User: The target is a BrnT family toxin from Alphaproteobacteria.

Target sequence: MGETDDFEWDDDKDAANRAKHGLPLRLGEFIFDGRLRLEPSFPRMVSGEPRYVAMADLAGRVILCVYVWRGRRGRLISVRRAHRSERRVFAQAIEGS

Starting antibody Fv, numbered sequentially along each chain: VH: QVQLKESGPGLVAPSQSLSITCTVSGFSLTYRNVHWVRQPPGKGLEWLGIIDYGGYKNYDSALMSRLSISKDNSKSQVFLKMNSLQSTDTAMYYCASSDLALGVGMAYWGQGTLVTVSA VL: DVLMTQTPLSLPVSLGDQASISCRSSQILPQGFGNTRLEWYLQKPGQSPKLLIYKASNRYSGVPDRFSGSGSGTDFTLKISGVEAEDLGVYYCFQSMFPPLTFGGGTQLEIK

Computed backbone of the complex, before any changes:
């Protein structure tokens, strides 16, 4: 179990995320550091638990994070680069603002 | 210039179905979420459900068996349907939009449309 | 479902007073990075609701600075310093964190 003051993650899921997406789960923490971010979808109910999606531009790349809440902390489930369609939504939201 | 406007039937008989259309302008439904909220006369606000930019829907637990929300992005319209109406469904019905930006709530509301369920 | 309980139900004030409205959630609303999705709305008589506060403490665009939100966990407060006639109406808290999304029961701000 990895954790910071505001986030936590499962080490097995972190290993899986690194293998699948080439990114550490902890990278998702930086989506929430005060930068412009979008939550493009309403949380999905998975096994009775709402799962949230957020994305932000991190150093020129749009990164997407899936997370759940555990008390005060966000538990990071998945971190990946946004797909083309998601990048288009992000760009449209920024242009419209 | 974001605007939402509800259009509904006004008067509906019990046991029939309600259909309300929310027409939006000044933004695209492809990157904004739309909520439905109602308010019975003299009572508080009740959240009914949402359709998100991608078409995902979620409903109030007590009403989900009777509710359906859908949209047509190209027509800028969101639809609320409710079956098996009772007098307790008499309310002002609102649509409201939220931003994709984190933490900005229902910033834009329609004027509401009154639906009365009476014989 | 998250129950949102507002107190008081009715709050009579004199113009110029400070008003304070409480909202309590039946479960913790996560507070990481000040990201608690707790909102306050004002509904003036005969009007649609208007967003005042989002993320518990952020004033929405165009909202006077006499409105301030605070709180975390399960306890949230809206304060109005120097109440004006245009502030009269019903205030609702709203949690947009956990589906289904839920309003508080409302607090009517009215003149003594």
């Amino acid at each position: 179990m990895g954790e910071t003051d505001d986030f936590e993650w499962d080490d097995d899921k972190d290993a899986a995320n690194r293998a699948k997406h080439g990114l550490p789960l902890r990278l998702g923490e930086f989506i929430f550091d005060g930068r412009l971010r979008l939550e493009p979808s309403f949380p999905r109910m998975v096994s009775g638990e709402p799962r949230y999606v957020a994305m932000a531009d991190l150093a020129g790349r749009v990164i997407l994070c899936v997370y759940v809440w555990r008390g005060r902390r966000g538990r990071l489930i998945s971190v990946r680069r946004a797909h083309r369609s998601e990048r288009r939504v992000f760009a449209q939201a920024i242009e419209g603002s | 210039q974001v605007q939402l406007k509800e259009s509904g039937p006004g008067l509906v008989a019990p046991s029939q179905s309600l259909s309300i259309t929310c027409t939006v302008s000044g933004f695209s439904l492809t990157y904004r979420n739309v909520h439905w909220v109602r308010q019975p006369p003299g009572k508080g606000l009740e959240w009914l459900g949402i359709i998100d930019y991608g078409g995902y829907k979620n409903y109030d637990s007590a009403l989900m068996s009777r509710l359906s929300i859908s949209k047509d992005n190209s027509k800028s319209q969101v639809f609320l349907k409710m079956n098996s109406l009772q007098s307790t469904d008499t309310a002002m019905y609102y649509c409201a939009s939220s931003d994709l930006a984190l933490g900005v709530g229902m910033a834009y509301w329609g004027q509401g449309t009154l639906v009365t369920v009476s014989a | 479902d998250v129950l949102m309980t507002q107190t008081p139900l009715s709050l009579p004030v004199s113009l110029g007073d400070q008003a304070s409205i409480s909202c309590r959630s039946s479960q913790i609303l996560p507070q990481g990075f000040g990201n608690t999705r707790l909102e306050w709305y004002l509904q003036k008589p005969g009007q649609s609701p208007k967003l005042l506060i989002y993320k518990a403490s952020n004033r929405y665009s165009g909202v006077p600075d006499r409105f301030s939100g605070s709180g975390s966990g399960t306890d949230f407060t809206l304060k109005i310093s120097g109440v004006e006639a245009e502030d009269l109406g019903v205030y609702y808290c709203f949690q947009s964190m956990f589906p289904p999304l839920t309003f508080g029961g409302g607090t009517q701000l009215e003149i003594k």

Expert: Every structure and binding outcome discussed here is a computational prediction, not a measurement.

User: The first step is heavy-chain Y56D+L102D. What happens?

Expert: Predicted binding is essentially unchanged. Heavy-chain Y56 lies against target F42 and R44, whereas aspartate finds no lasting partner, and heavy-chain D52 loses its salt bridge to R44. Heavy-chain position 102 keeps its hydrogen bond to target R37, which runs between backbones and needs no particular side chain. The lost contacts cost surprisingly little, and the starting design remains the current lead.

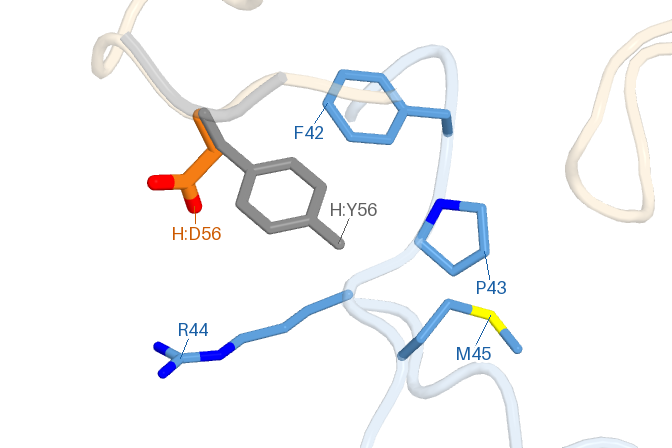
Heavy-chain Y56D near target F42 and R44, with the old side chain gray, the new one orange and target residues blue. Here and below, any dashes link polar atoms that lie close in one sampled model; a bond that most other predictions lack is treated as absent in the text.

User: What about light-chain G32H+M97W?

Expert: This performs about the same in silico, so neither mutation is kept. In CDR-L1, glycine only grazes the target, while histidine rests on target R72 and hydrogen-bonds to its backbone. In CDR-L3, tryptophan keeps the backbone hydrogen bond to target Y52 but leans on that residue instead of W69. Heavy-chain D52 loses its hydrogen bond to the backbone of target F42, so gains and losses may cancel.

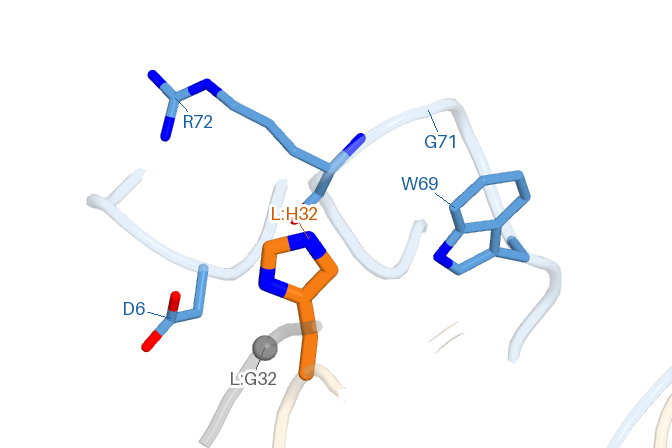
Light-chain G32H beside target D6, W69 and R72.

User: And heavy-chain Y53F+light-chain P99L?

Expert: That variant is expected to be a weaker binder and is dropped. Phenylalanine preserves the tyrosine's contacts with target P40, S41 and V89. Leucine still meets target F42 and P43 but loses M45, and heavy-chain W47 and D52 each give up an interaction with F42. Proline's rigid ring may help shape CDR-L3 here, though the two mutations are not separated.

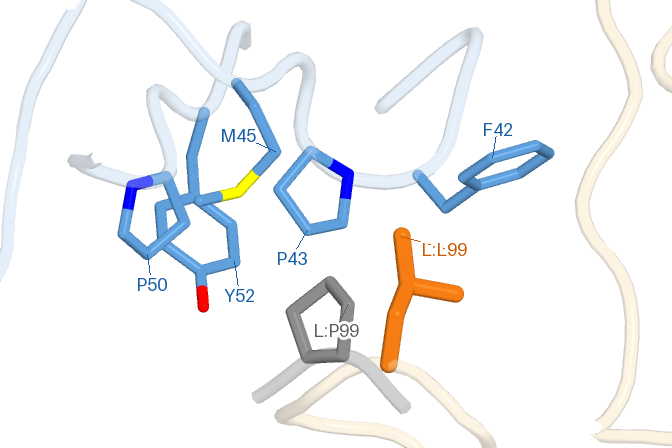
Light-chain P99L with target F42, P43 and M45.

User: How does heavy-chain D52E+N58S+A101F fare?

Expert: Predicted binding stays level, and the starting design stays. Glutamate retains the salt bridge to target R44 and the hydrogen bond to F42's backbone, though it no longer nestles against F42. Serine touches F42 as asparagine did. In CDR-H3, phenylalanine reaches target L36, L38 and S97, but this added surface brings no net benefit in this combination.

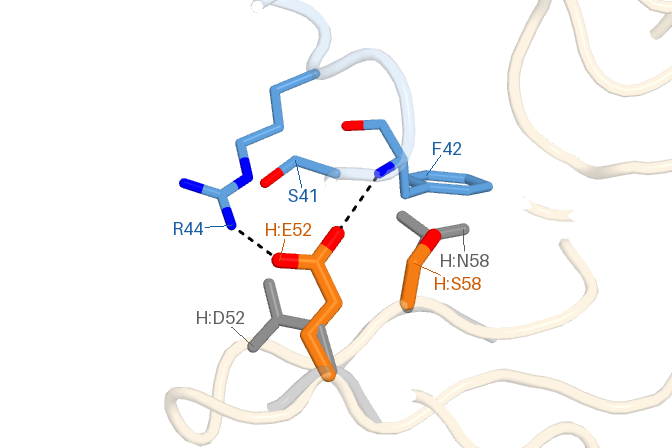
Heavy-chain D52E+N58S around target S41, F42 and R44, with the old binder laid onto the new pose.

User: What does heavy-chain Y53A+light-chain G32W do?

Expert: It outperforms the starting design in silico and becomes the current lead. Where light-chain glycine offered almost nothing, tryptophan spreads across target F7, F32, Y67 and G74, a largely aromatic patch suited to a broad, flat ring. Heavy-chain A53 gives up most of the tyrosine's contact with target P40, S41 and V89. An unfavorable pairing of light-chain K55 with target R37 also disappears. The tryptophan is the likelier source of the gain, but it is not tested alone.

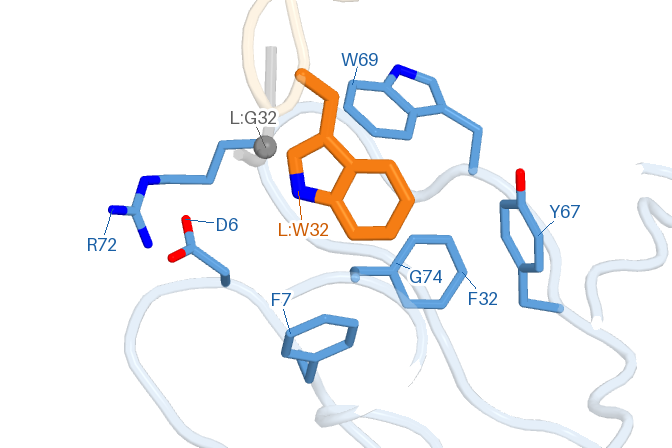
Light-chain G32W among target F7, F32, Y67 and G74.

User: Next is heavy-chain L100V+light-chain F98H.

Expert: Predicted binding is sharply reduced, and both are discarded. Heavy-chain L100 shares a backbone hydrogen bond with target E39, while valine loses it and touches L38 instead. Light-chain position 98 only skims the target with either ring. A shifted CDR-H3 or a more polar ring in CDR-L3 could be responsible, but the contacts do not explain so large a drop.

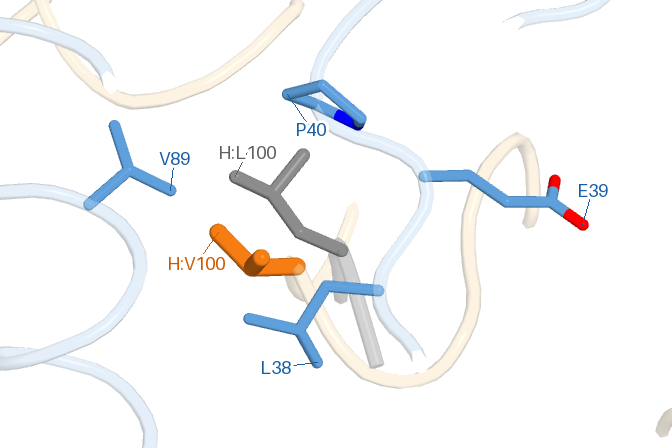
Heavy-chain L100V near target L38, E39 and P40.

User: What about heavy-chain Y31R+R32N+Y56N?

Expert: This underperforms the current lead by a wide margin in silico and is not kept. In CDR-H1, arginine retains the tyrosine's contact with target Q92 but loses V89, and it brings positive charge toward target R88, which may be unfavorable. Heavy-chain position 32 has no stable contact either way. Heavy-chain N56 hydrogen-bonds to target R44 but leaves F42. Any of the three could contribute.

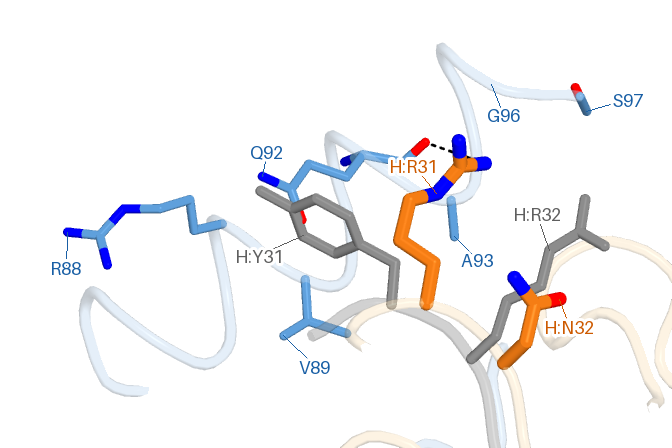
Heavy-chain Y31R+R32N near target R88, V89 and Q92.

User: And heavy-chain Y31D+S98A+L100V?

Expert: Predicted binding is about unchanged, so the current lead stands. Aspartate forms a salt bridge with target R88 and still touches V89. Valine trades the backbone bond to target E39 for contact with helix residues V89, Q92 and A93, and heavy-chain position 98 stays clear of the target. Heavy-chain D52 regains target R44 but loses F42, possibly offsetting the gains. The result also suggests that L100V is not harmful in every setting.

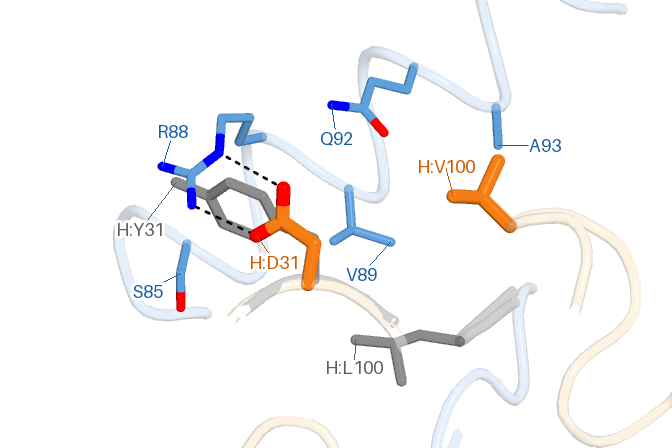
Heavy-chain Y31D+L100V against target R88, V89, Q92 and A93, with the old binder laid onto the new pose.

User: How about heavy-chain N58I+light-chain F98W?

Expert: The pair is expected to be a much weaker binder and is set aside. Tryptophan makes fuller contact with target P50 and W69 than phenylalanine does. However, isoleucine loses the asparagine's contact with target F42 and merely brushes P43. Heavy-chain Y56 and light-chain P99 also come off F42, and heavy-chain D52 loses its bond to that backbone. This broad loosening around F42 plausibly outweighs the gain.

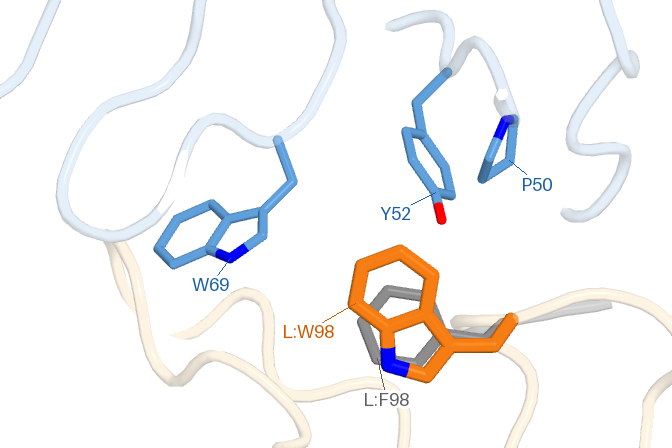
Light-chain F98W beside target P50, Y52 and W69.

User: What comes of heavy-chain Y31N+light-chain W32I?

Expert: Predicted binding is reduced, so neither carries forward. Asparagine hydrogen-bonds to target Q92 but gives up V89. Isoleucine touches target F32 and W69 while losing F7, Y67 and G74, and neighboring light-chain F33 leaves target D6 and F7. A branched aliphatic side chain seems a poor substitute for the broad ring, although the heavy-chain mutation may share the cost.

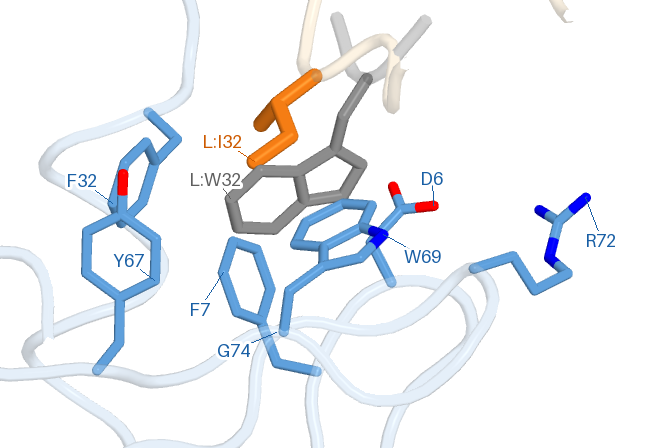
Light-chain W32I with target F7, F32, Y67 and W69.

User: The next step is heavy-chain I50Y+D52L+light-chain W32F.

Expert: It underperforms badly in silico and is dropped. No reliable bound arrangement emerges, so the new contacts cannot be read. In the current lead, heavy-chain I50 and D52 both sit against target F42. Tyrosine might crowd that ring, leucine cannot supply aspartate's side-chain hydrogen bond, and light-chain F32 offers less surface than tryptophan. These are only possibilities.

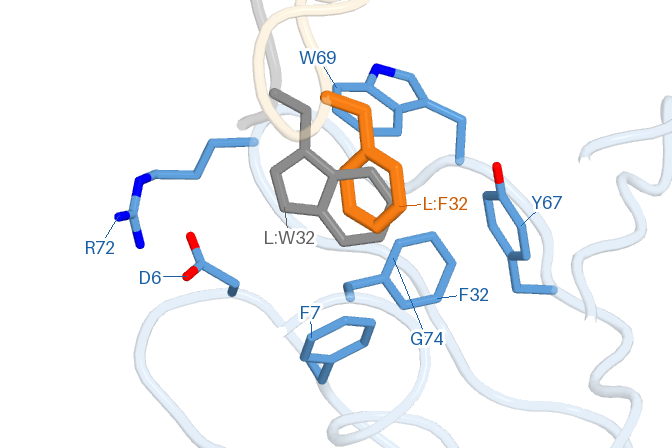
Light-chain W32F with target F7, F32 and Y67 drawn.

User: What about heavy-chain Y31D+I50A+light-chain S96T?

Expert: Predicted binding is improved, making this the current lead. Heavy-chain D31 again pairs with target R88 and touches V89. Alanine keeps the isoleucine's contact with target F42, while heavy-chain N33 now meets that ring and hydrogen-bonds to the backbone of target P40. Light-chain T96 just brushes target P43, and light-chain P99 and L101 lose F42. The smaller alanine may let F42 settle toward the heavy chain, but credit belongs to the three mutations together.

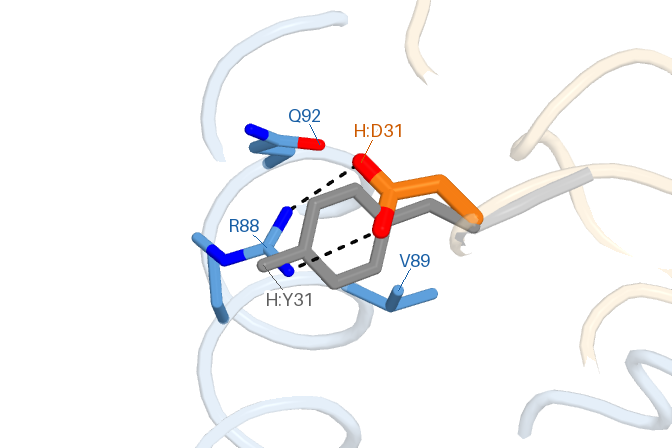
Heavy-chain Y31D near target R88, V89 and Q92, with the old binder laid onto the new pose.

User: And heavy-chain A50M+light-chain W32T?

Expert: A far weaker binder is expected, and the current lead stays. Light-chain W32 now covers target F7, F32, Y67, W69, R73 and G74, of which threonine keeps only W69. Methionine still touches target F42, but heavy-chain N33 and D52 lose that ring as heavy-chain W47 and light-chain P99 regain it. Both the uncovered aromatic patch and the rearrangement around F42 could matter.

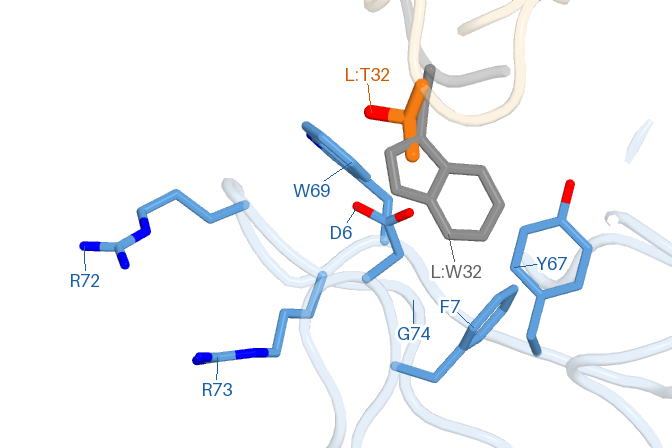
Light-chain W32T with target F7, Y67, W69 and R73.

User: How does heavy-chain Y56W+N58V+L102Q do?

Expert: It roughly matches the current lead in silico and is not adopted. Tryptophan stays against target R44 but loses the tyrosine's contact with F42 and its hydrogen bond to M45's backbone. Valine meets F42 more fully than asparagine does, perhaps compensating. Glutamine makes no lasting contact where leucine only grazed target E39, so heavy-chain position 102 again looks tolerant.

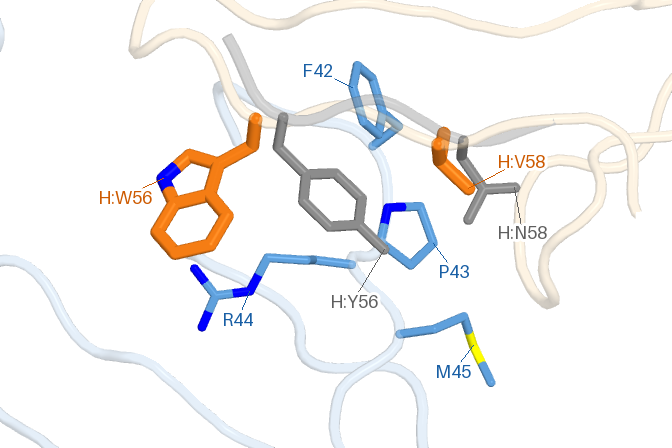
Heavy-chain Y56W+N58V along target F42, R44 and M45.

User: What about heavy-chain D31Y+A50I+light-chain W32G, all starting residues?

Expert: Predicted binding is greatly reduced, so the reversions are discarded. Tyrosine touches target Q92 but loses the R88 salt bridge. Isoleucine still meets target F42, yet heavy-chain N33 loses both F42 and P40. Glycine gives up nearly all of the tryptophan's contacts, and the binder shifts on the target. This supports the value of the three replaced residues as a group without ranking them.

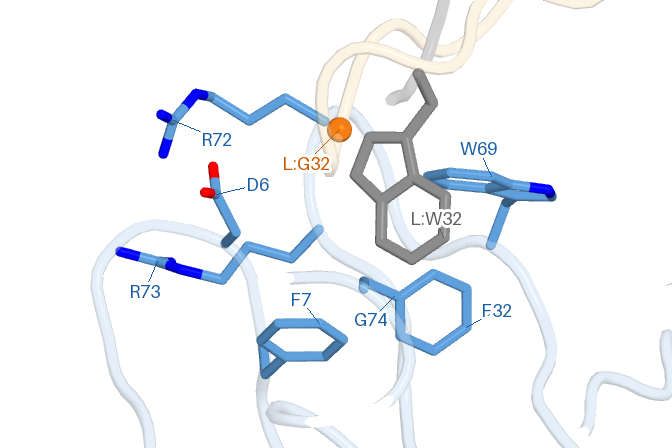
Light-chain W32G near target F7, F32, W69 and R72.

User: And heavy-chain D31Y+Y56F+light-chain T96Y?

Expert: This underperforms in silico and is not kept. Heavy-chain Y31 lies against target V89 and Q92 but cannot form the salt bridge to R88. Phenylalanine keeps target R44, loses F42 and lacks the hydroxyl for the bond to M45's backbone. Light-chain position 96 still only skims target P43. The lost polar interactions are a plausible cause, though their shares are unknown.

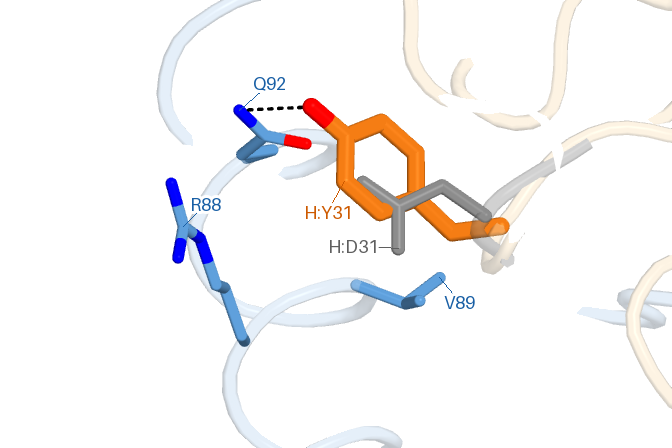
Heavy-chain D31Y beside target R88, V89 and Q92.

User: What happens with heavy-chain G54A+L100V?

Expert: This variant is expected to be a stronger binder and becomes the current lead. Valine sits against target Q92 and A93, where leucine met V89 and Q92. Alanine has no stable target contact, and the glycine only grazed R44. Heavy-chain D31 gains a hydrogen bond to target Q92, heavy-chain D52 gains one to S41, and light-chain W32 picks up target Y52 while losing packing with F7 and R73. Since L100V also appears in a neutral and a much weaker variant, any benefit probably depends on its surroundings, and G54A may contribute indirectly.

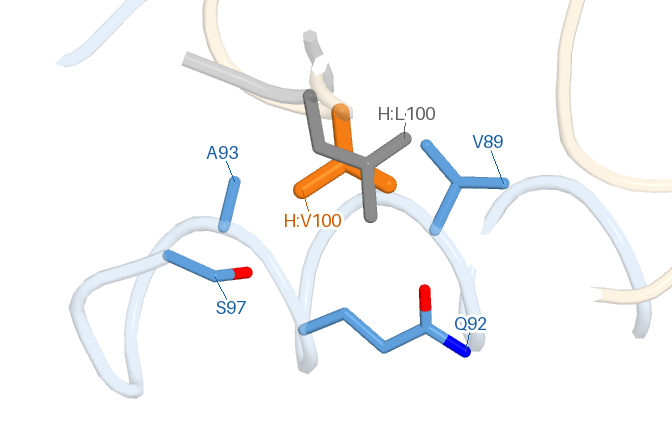
Heavy-chain L100V against target V89, Q92 and A93.

User: Which design is best overall, and what does this target want from a binder?

Expert: The best carries heavy-chain Y31D+I50A+Y53A+G54A+L100V and light-chain G32W+S96T. It is expected to be a much stronger binder than the starting design, and its interface is modelled with confidence.

Its sequence is: VH: QVQLKESGPGLVAPSQSLSITCTVSGFSLTDRNVHWVRQPPGKGLEWLGAIDAAGYKNYDSALMSRLSISKDNSKSQVFLKMNSLQSTDTAMYYCASSDVALGVGMAYWGQGTLVTVSA VL: DVLMTQTPLSLPVSLGDQASISCRSSQILPQWFGNTRLEWYLQKPGQSPKLLIYKASNRYSGVPDRFSGSGSGTDFTLKISGVEAEDLGVYYCFQTMFPPLTFGGGTQLEIK

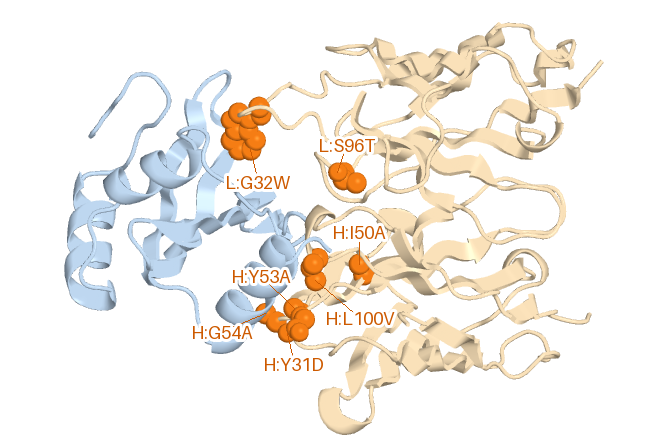
The whole final complex, with the target pale blue, the binder pale orange and side chains that differ from the start shown as orange spheres.

The predictions favor covering three areas of the target. The aromatic patch around F7, F32, Y52, Y67 and W69 suits large rings, supplied by light-chain W32 and F33. Every variant that replaces this tryptophan does worse, although each carries other mutations too.

Target F42 suits a snug surround of modest side chains: heavy-chain N33, A50, D52, N58 and V104. The polar ones also hydrogen-bond to target P40, S41 and P43. Nearby, heavy-chain Y56 lies against target R44, and light-chain P99 against P43, M45 and P50.

The target helix bearing R88, V89, Q92 and A93 suits an acidic residue at heavy-chain 31 and a compact hydrophobic one at heavy-chain 100. Between these areas, light-chain R37 retains its salt bridge with target E39.

With the caveat that mutations come in groups, the predictions argue against shrinking light-chain W32, enlarging heavy-chain A50, placing positive charge at heavy-chain 31, or replacing light-chain F98 or P99. They favor complementary charge and a close fit over added bulk, especially where extra contact comes at the expense of the hold on target F42.